Nanobody variants against a NifU C-terminal domain protein

The target was the NIF system FeS cluster assembly NifU C-terminal domain-containing protein.

Target sequence: MTVSETIIEDALETMRPFLKKDGGDVELVSYENKVVTLKLLGACSTCSISHFTMKAGLEETIKNMLPEVLEVLAVE

Starting nanobody, numbered sequentially along the chain: QLQLVESGGGLVQAGGSLRLSCTASGSTSIMGWFRQGPGKEREFVAYIILLLDRIYYADSVKGRFTISRDNAKNTLYLQMNSLKSEDTAVYYCAAIDPSLYFRWVWGKGTRVTVSS

Folding the sequences together gives this model.
């Protein structure tokens, strides 16, 4: 696991307790070509407001911690 | 709502040292320092992941800057040694706010000027 992937995992780890309170979780799928791909897990992955709010916070955090990132994508 | 107050900026000669402080009004899980120099984009300087006690530094400051904290005071410090003119910037404290769904909050900034 690269230094960049370790930084991304550290960001995700700080957020997991809050995601799990909403019945969710997250996995790092890949980091390639400066694009981070995440998998949002759990029952709230389709909840409209909570899902978009969580994705926005994940993206902001990853980009602040790893500024070279061009995009953060979420798949289910 | 988390608030951050920076202090410690000022004018210093090249080779000198400064210590910046940032006091948080509450708990956070990630805190750090960013800076914006004249005509440049804001860049990270250093941050700490508090629960993991893991620290990351920008390559440009490694070995010269040290992050530290006082958990009892909710205060993060940036010790800046061997300062160079390219370190001249407004330094911002930033932290993740858990109550805002991981949105980041930023201080107003403290100016550091390094003269040669």
């Amino acid at each position: 696991m690269t230094v960049s992937e370790t930084i991304i995992e550290d960001a995700l780890e700080t957020m997991r307790p809050f995601l799990k309170k909403d019945g969710g979780d997250v996995e790092l799928v890949s980091y390639e070509n400066k694009v981070v791909t995440l998998k949002l897990l759990g029952a709230c992955s389709t909840c409209s407001i909570s899902h978009f709010t969580m994705k926005a916070g994940l993206e902001e955090t990853i980009k602040n911690m790893l500024p070279e990132v061009l995009e953060v994508l979420a798949v289910e | 709502q988390l608030q951050l107050v920076e202090s410690g900026g000022g004018l210093v000669q090249a080779g000198g040292s400064l210590r910046l402080s940032c006091t948080a009004s509450g708990s956070t899980s990630i805190m750090g320092w960013f800076r914006q120099g004249p005509g440049k984009e804001r860049e990270f300087v250093a941050y700490i992941i508090l629960l993991l006690d893991r620290i990351y530094y920008a390559d440009s400051v490694k070995g010269r800057f040290t992050i530290s904290r006082d958990n009892a005071k909710n205060t993060l410090y940036l010790q800046m040694n061997s300062l160079k003119s390219e370190d001249t910037a407004v330094y911002y404290c930033a932290a993740i706010d858990p109550s805002l769904y991981f949105r980041w909050v930023w201080g107003k900034g403290t100016r550091v000027t390094v003269s040669s």

Nothing was measured in the lab; every structure and every call on a mutation's effect was a computed prediction.

The short version for step 1, Trp104Phe in the binder's CDR3 loop: predicted binding was worse. The tryptophan had rested against target Glu60, Thr61 and Asn64 and hydrogen-bonded to Thr61. Phenylalanine still met Thr61 and Asn64 and made a backbone hydrogen bond to Glu60, but the bond to Thr61 was gone. The larger indole ring and its NH donor probably suited this polar stretch of helix better, and Trp104 stayed.

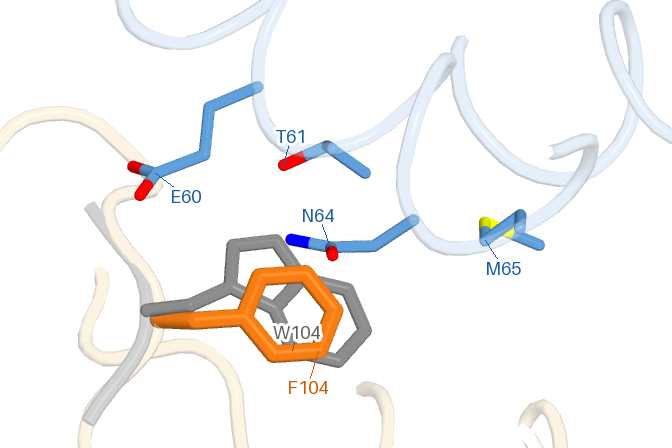
Trp104Phe, with the old side chain in gray, the new one in orange, and target Glu60, Thr61, Asn64 and Met65 in blue. These views use one predicted model apiece and draw its polar contacts as dashes; the description keeps to bonds found in a majority of the models.

When Phe102Tyr was put into CDR3 in step 2, predicted affinity held about level. Tyrosine kept the ring's contacts with target Met15 and Phe18 but lost the one with Gly57. The added hydroxyl found no hydrogen-bonding partner on this nonpolar patch, and the mutation was not kept.

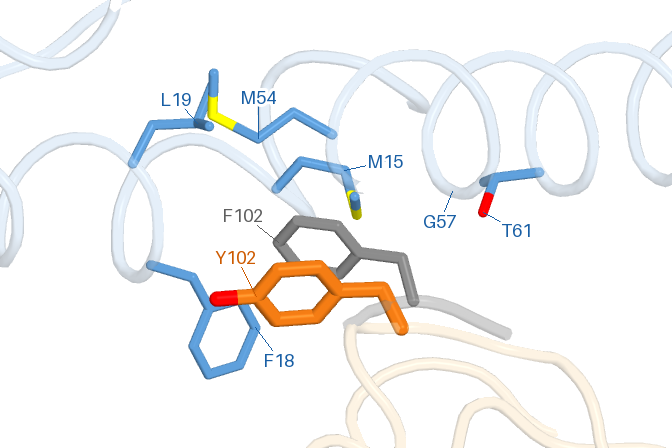
Phe102Tyr beside target Met15, Phe18 and Gly57.

In silico, Tyr101Phe with Trp104Leu in step 3 lowered affinity sharply. Binder Tyr101 had lain against target Thr53 and Met54, and binder Trp104 against target Glu60, Thr61 and Asn64. The variant could not be placed reliably, so its contacts were unknown. Losing the indole was a plausible cause given step 1, but the two CDR3 mutations were not separated. Both were dropped.

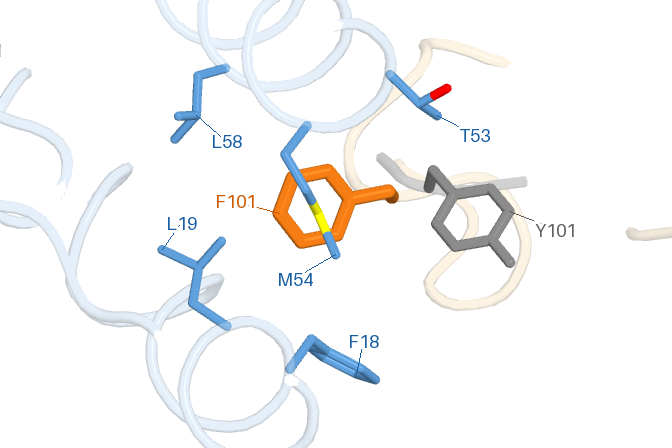
Tyr101Phe, laid onto the earlier design's pose, near target Phe18, Thr53 and Met54.

It seemed that Arg54Asn in CDR2, step 4, left predicted affinity about where it was. The arginine's salt bridge to target Asp10 became a hydrogen bond, while binder Ile30 shifted from target Thr14 to Ala11. A neutral donor apparently served Asp10 about as well as a positive charge. With no gain, Arg54 remained.

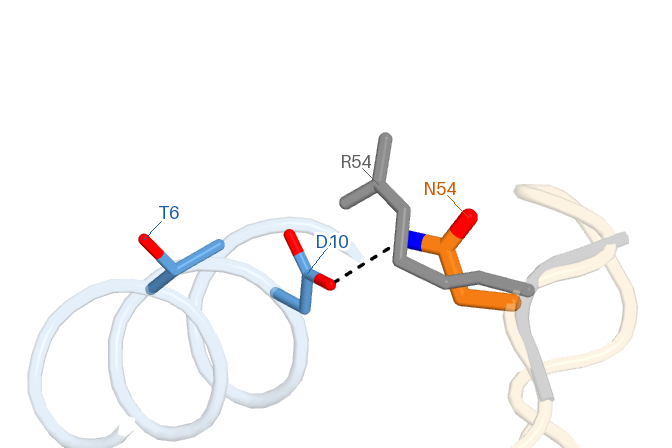
Arg54Asn with target Thr6 and Asp10.

Step 5 evaluated Ile96Leu, at the base of CDR3, and the call on predicted binding was favorable. Isoleucine had only grazed target Met15 and Thr61, whereas leucine settled against Thr14. Moving the branch point one carbon outward may have let a side chain of the same size fit the helix more closely. The salt bridge from binder Arg103 to target Glu60 disappeared, suggesting that it was dispensable. This became the best design so far.

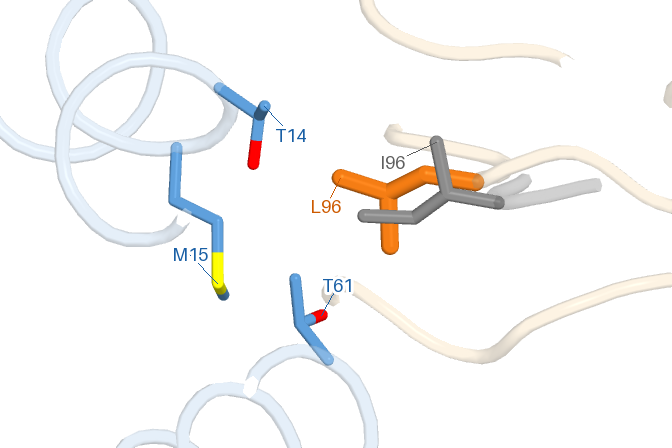
Ile96Leu among target Thr14, Met15 and Thr61.

On the matter of Ser29Arg in CDR1 with Tyr101Met, step 6, predicted binding suffered badly. The serine had sat against target Thr14 and hydrogen-bonded to its backbone, and the tyrosine had touched target Thr53. No dependable arrangement emerged for the variant. Arginine may have been too long for the serine's close approach, though either mutation could have been responsible, and neither was kept.

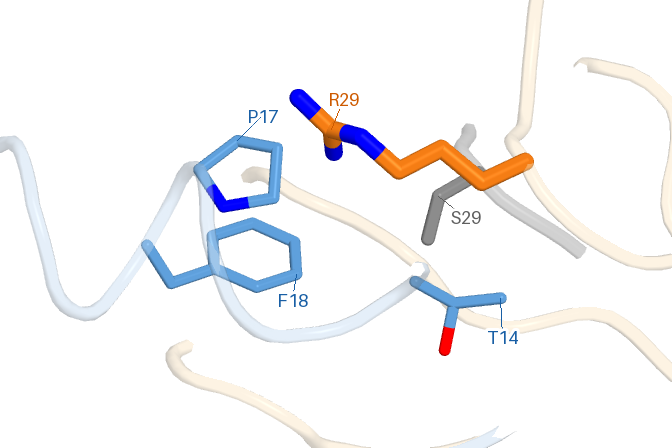
Ser29Arg near target Thr14, Pro17 and Phe18.

The short version for step 7, Phe102Gly: likely no change in predicted binding. The ring had covered target Met15, Phe18, Leu19 and Gly57, a surface that glycine hardly reached. However, binder Leu96 picked up Met15 and Phe18, which may have made up for the missing side chain. The best design so far was unchanged.

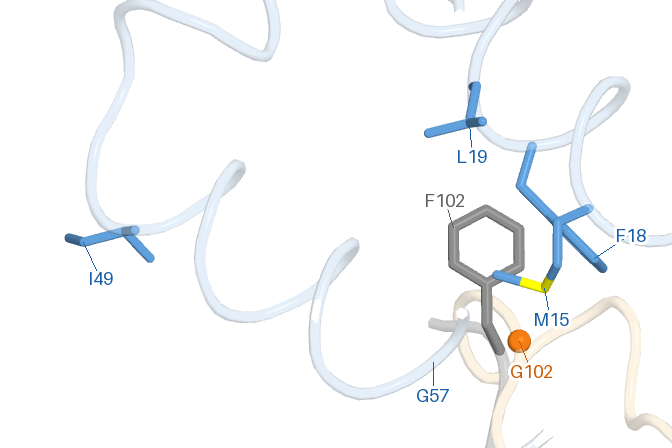
Phe102Gly with target Met15, Phe18, Leu19 and Gly57.

When Pro98Ile went into CDR3 in step 8, modelled affinity stayed about the same. Proline had leaned on target Phe18, and isoleucine only brushed it. That contact seemed to contribute little by itself, or its weakening was offset in a way the contacts did not show. Pro98 was retained.

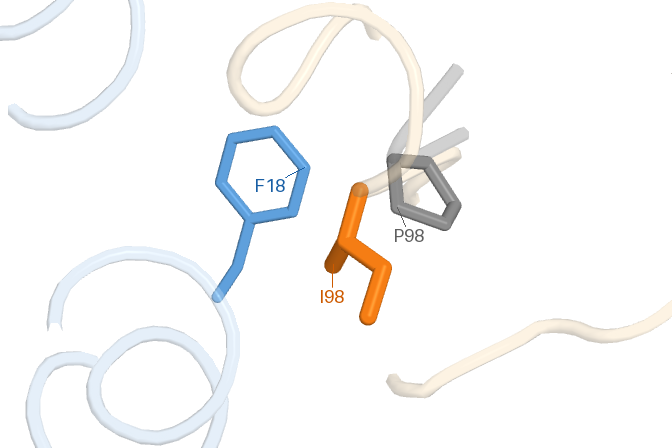
Pro98Ile next to target Phe18.

In silico, step 9's combination of Arg54His, Leu96Tyr and Tyr101Val gave much lower affinity. Histidine replaced the salt bridge to target Asp10 with a hydrogen bond, the new tyrosine met target Met15 and Thr61 instead of Thr14, and valine made no lasting contact. Binder Phe102 also traded target Leu19 for Thr53. Since step 4 had tolerated losing the salt bridge, the CDR3 mutations were the likelier causes, but none was isolated. All three were discarded.

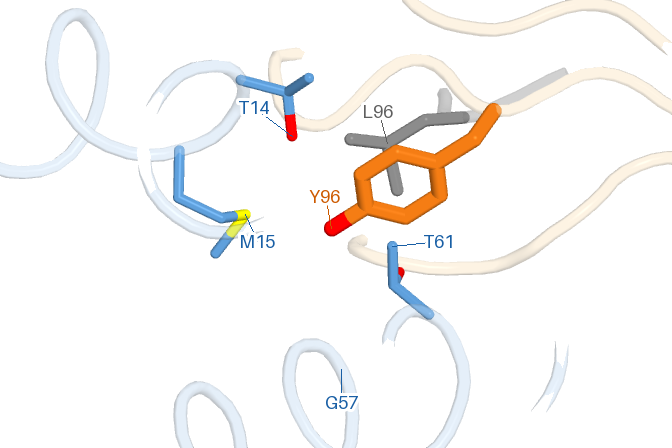
Leu96Tyr among target Thr14, Met15, Gly57 and Thr61.

It appeared that Tyr47Phe and Tyr56His, at either end of CDR2, together with Tyr101Leu left predicted affinity lower in step 10. Phenylalanine stayed against target Met65 but could not hydrogen-bond to its backbone. Histidine kept a bond to target Asp10 but lost Ile7, and leucine still reached target Thr53. Elsewhere, binder Ile49 came away from Met65. These losses may have added up, despite the return of the salt bridge from binder Arg103 to target Glu60. The variant was set aside.

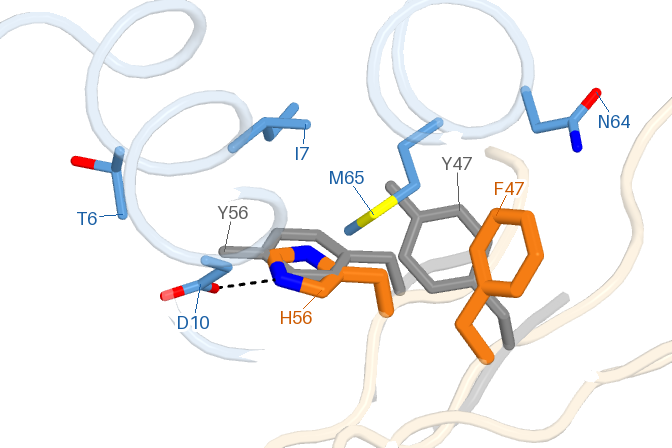
Tyr56His and Tyr47Phe with target Ile7, Asp10, Asn64 and Met65.

Leu51Ile in CDR2 and Phe102Gly were evaluated together in step 11, and the prediction for binding was favorable. Leucine had scarcely reached target Pro17, while isoleucine lay against Glu13. With the ring at 102 gone, binder Leu96 gained target Met15 and binder Tyr101 gained target Phe18. Phe102Gly alone had been neutral on the same background, so the gain probably came from Leu51Ile, by itself or in concert with the glycine. Both were carried forward.

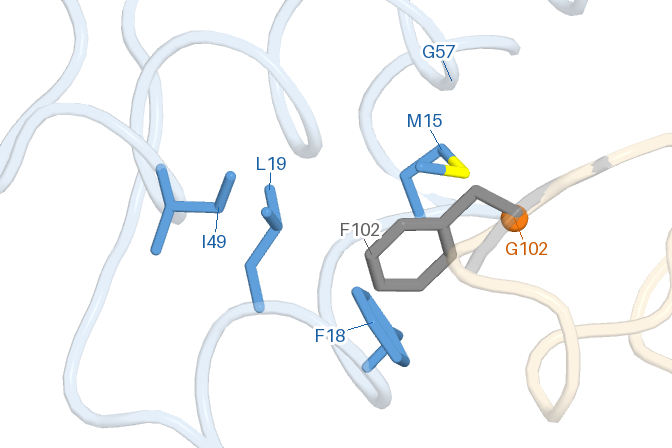
Phe102Gly facing target Met15, Phe18, Leu19 and Gly57.

As for Ile49Phe with Tyr56Glu in step 12, both in the CDR2 region, predicted binding suffered heavily. The isoleucine had contacted target Asp10 and Met65, and the tyrosine had touched target Ile7 and hydrogen-bonded to Asp10. The variant had no trustworthy placement. Glutamate could have repelled Asp10, and phenylalanine could have crowded the same area, but their effects could not be told apart. Neither was adopted.

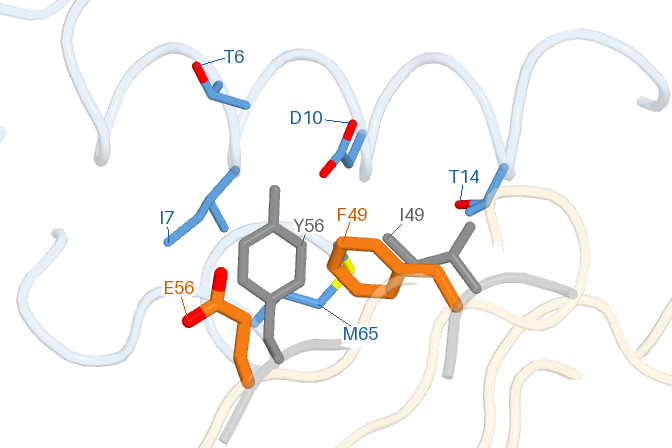
Ile49Phe and Tyr56Glu near target Ile7, Asp10, Thr14 and Met65.

The short version for step 13, Tyr47Phe alone: worse binding was expected. The ring still lay on target Met65 and even added Asn64, but the hydrogen bond to the Met65 backbone was lost. Because only a hydroxyl had been removed, this was good evidence that the bond mattered more than the extra packing. Tyr47 stayed.

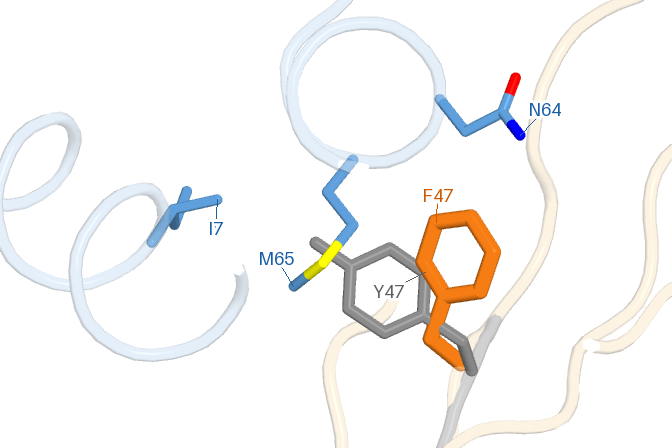
Tyr47Phe beside target Ile7, Asn64 and Met65.

When Ile30Phe, Ile49Asn and Gly102Ile, one in each CDR, were put into the binder in step 14, predicted affinity fell steeply. Binder Ile30 had spanned target Thr14 and Met65, binder Ile49 had spanned target Asp10 and Met65, and the glycine had made only glancing contact. The new complex was too uncertain to read. Added bulk and polarity may have spoiled the nonpolar cover over Met65, but no single mutation could be blamed, and all were dropped.

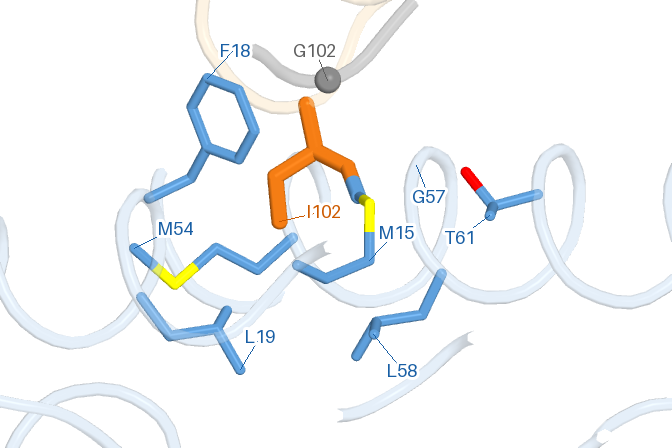
Gly102Ile with target Met15, Phe18, Gly57 and Thr61.

In silico, Ser29Ile, Tyr101Arg and Gly102Phe lowered affinity in step 15. Isoleucine reached target Phe18 but, lacking a hydroxyl, gave up the bond to the Thr14 backbone. Arginine kept target Thr53 and lost Phe18, while the restored phenylalanine covered its former patch. Binder Ile51 and Leu96 also lost target Glu13 and Thr14, respectively. A looser hold around Thr14 was one possible explanation, and the best design so far stood.

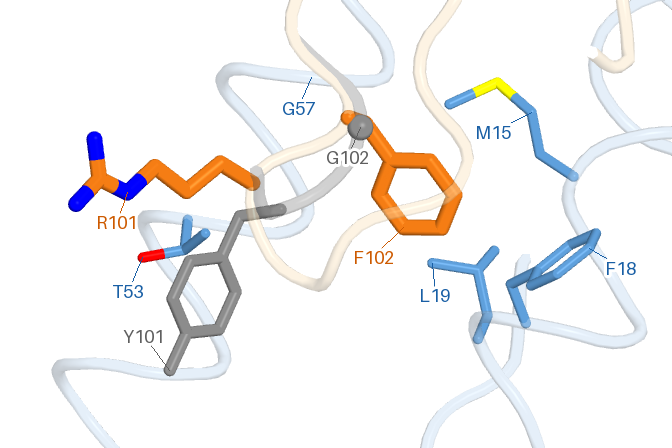
Gly102Phe and Tyr101Arg near target Met15, Phe18, Leu19 and Thr53.

It seemed that Ser29Thr, Ile49Val and Gly102Phe, in step 16, left predicted affinity higher. Threonine preserved the hydrogen bond to the target Thr14 backbone and added contact with Phe18. The shorter valine only skimmed target Asp10, Thr14 and Met65. Phenylalanine met target Met15 and Phe18 as binder Tyr101 withdrew from Phe18. Threonine's pairing of a hydroxyl with a methyl group offered a reasonable explanation, though it was never tested alone. All three mutations entered the best design so far.

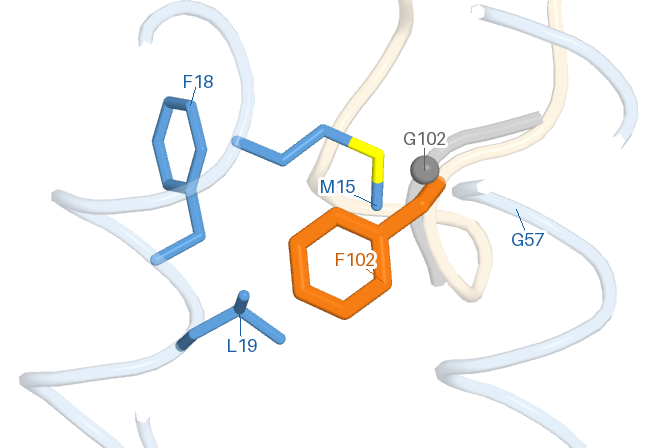
Gly102Phe beside target Met15, Phe18, Leu19 and Gly57.

Phe102Val was evaluated in step 17, and the call on computed binding was favorable. Valine held the same contacts with target Met15 and Phe18, and binder Leu96 now reached Phe18 too. Tyrosine and glycine had each only matched phenylalanine on earlier backgrounds, so valine may have struck a balance, touching the patch while leaving room for Leu96. The mutation was kept.

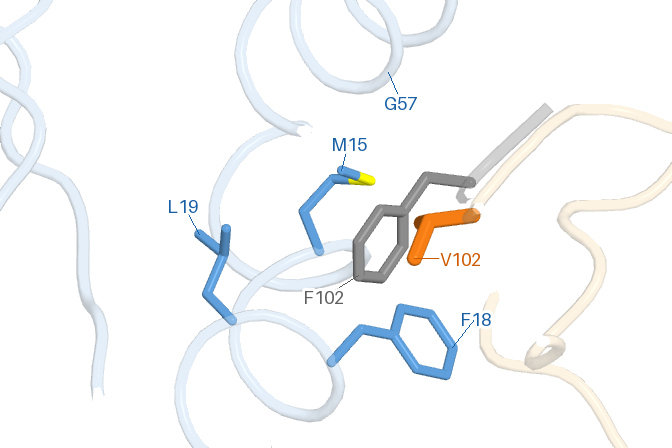
Phe102Val with target Met15, Phe18, Leu19 and Gly57.

The best design overall came from step 17 and carried Ser29Thr, Ile49Val, Leu51Ile, Ile96Leu and Phe102Val. It was predicted to bind far better than the starting nanobody, and its interface was modelled with confidence.

Final sequence: QLQLVESGGGLVQAGGSLRLSCTASGSTTIMGWFRQGPGKEREFVAYIVLILDRIYYADSVKGRFTISRDNAKNTLYLQMNSLKSEDTAVYYCAALDPSLYVRWVWGKGTRVTVSS

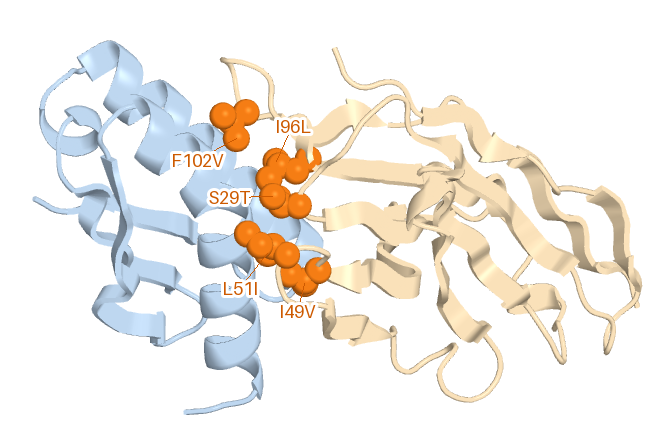
The whole final complex, with the target in pale blue, the binder in pale orange and the side chains that differ from the start as orange spheres.

Taken together, the predictions favored moderately sized aliphatic side chains along the target helix from Glu13 to Phe18. Leucine at binder position 96 and valine at 102 shared target Met15 and Phe18, and each helped as a single mutation. Isoleucine at 51, against target Glu13, had less direct support. At 29, threonine bonded to the target Thr14 backbone while reaching Phe18, but it succeeded only in combination, as did valine at 49.

On the target helix from Glu60 to Met65, the predictions favored aromatic residues that could also donate a hydrogen bond: binder Trp104 to target Thr61, and binder Tyr47 to the target Met65 backbone. Binder Ile30, Phe34 and Phe44 added nonpolar contact with target Met65, Asn64 and Pro67, respectively. Target Asp10 was met by binder Leu52, Arg54 and Tyr56, and a neutral donor appeared sufficient at 54.

The clearest thing to avoid, by these predictions, was phenylalanine at binder position 47 or 104. Combined mutations gave less certain warnings against arginine or isoleucine at 29, aromatic bulk at 30, 49 or 96, asparagine at 49, and an acid at 56 facing target Asp10. Every variant that replaced binder Tyr101 also fared worse, but each carried other mutations and Tyr101 was not among the final contacts, so keeping it was only the cautious choice.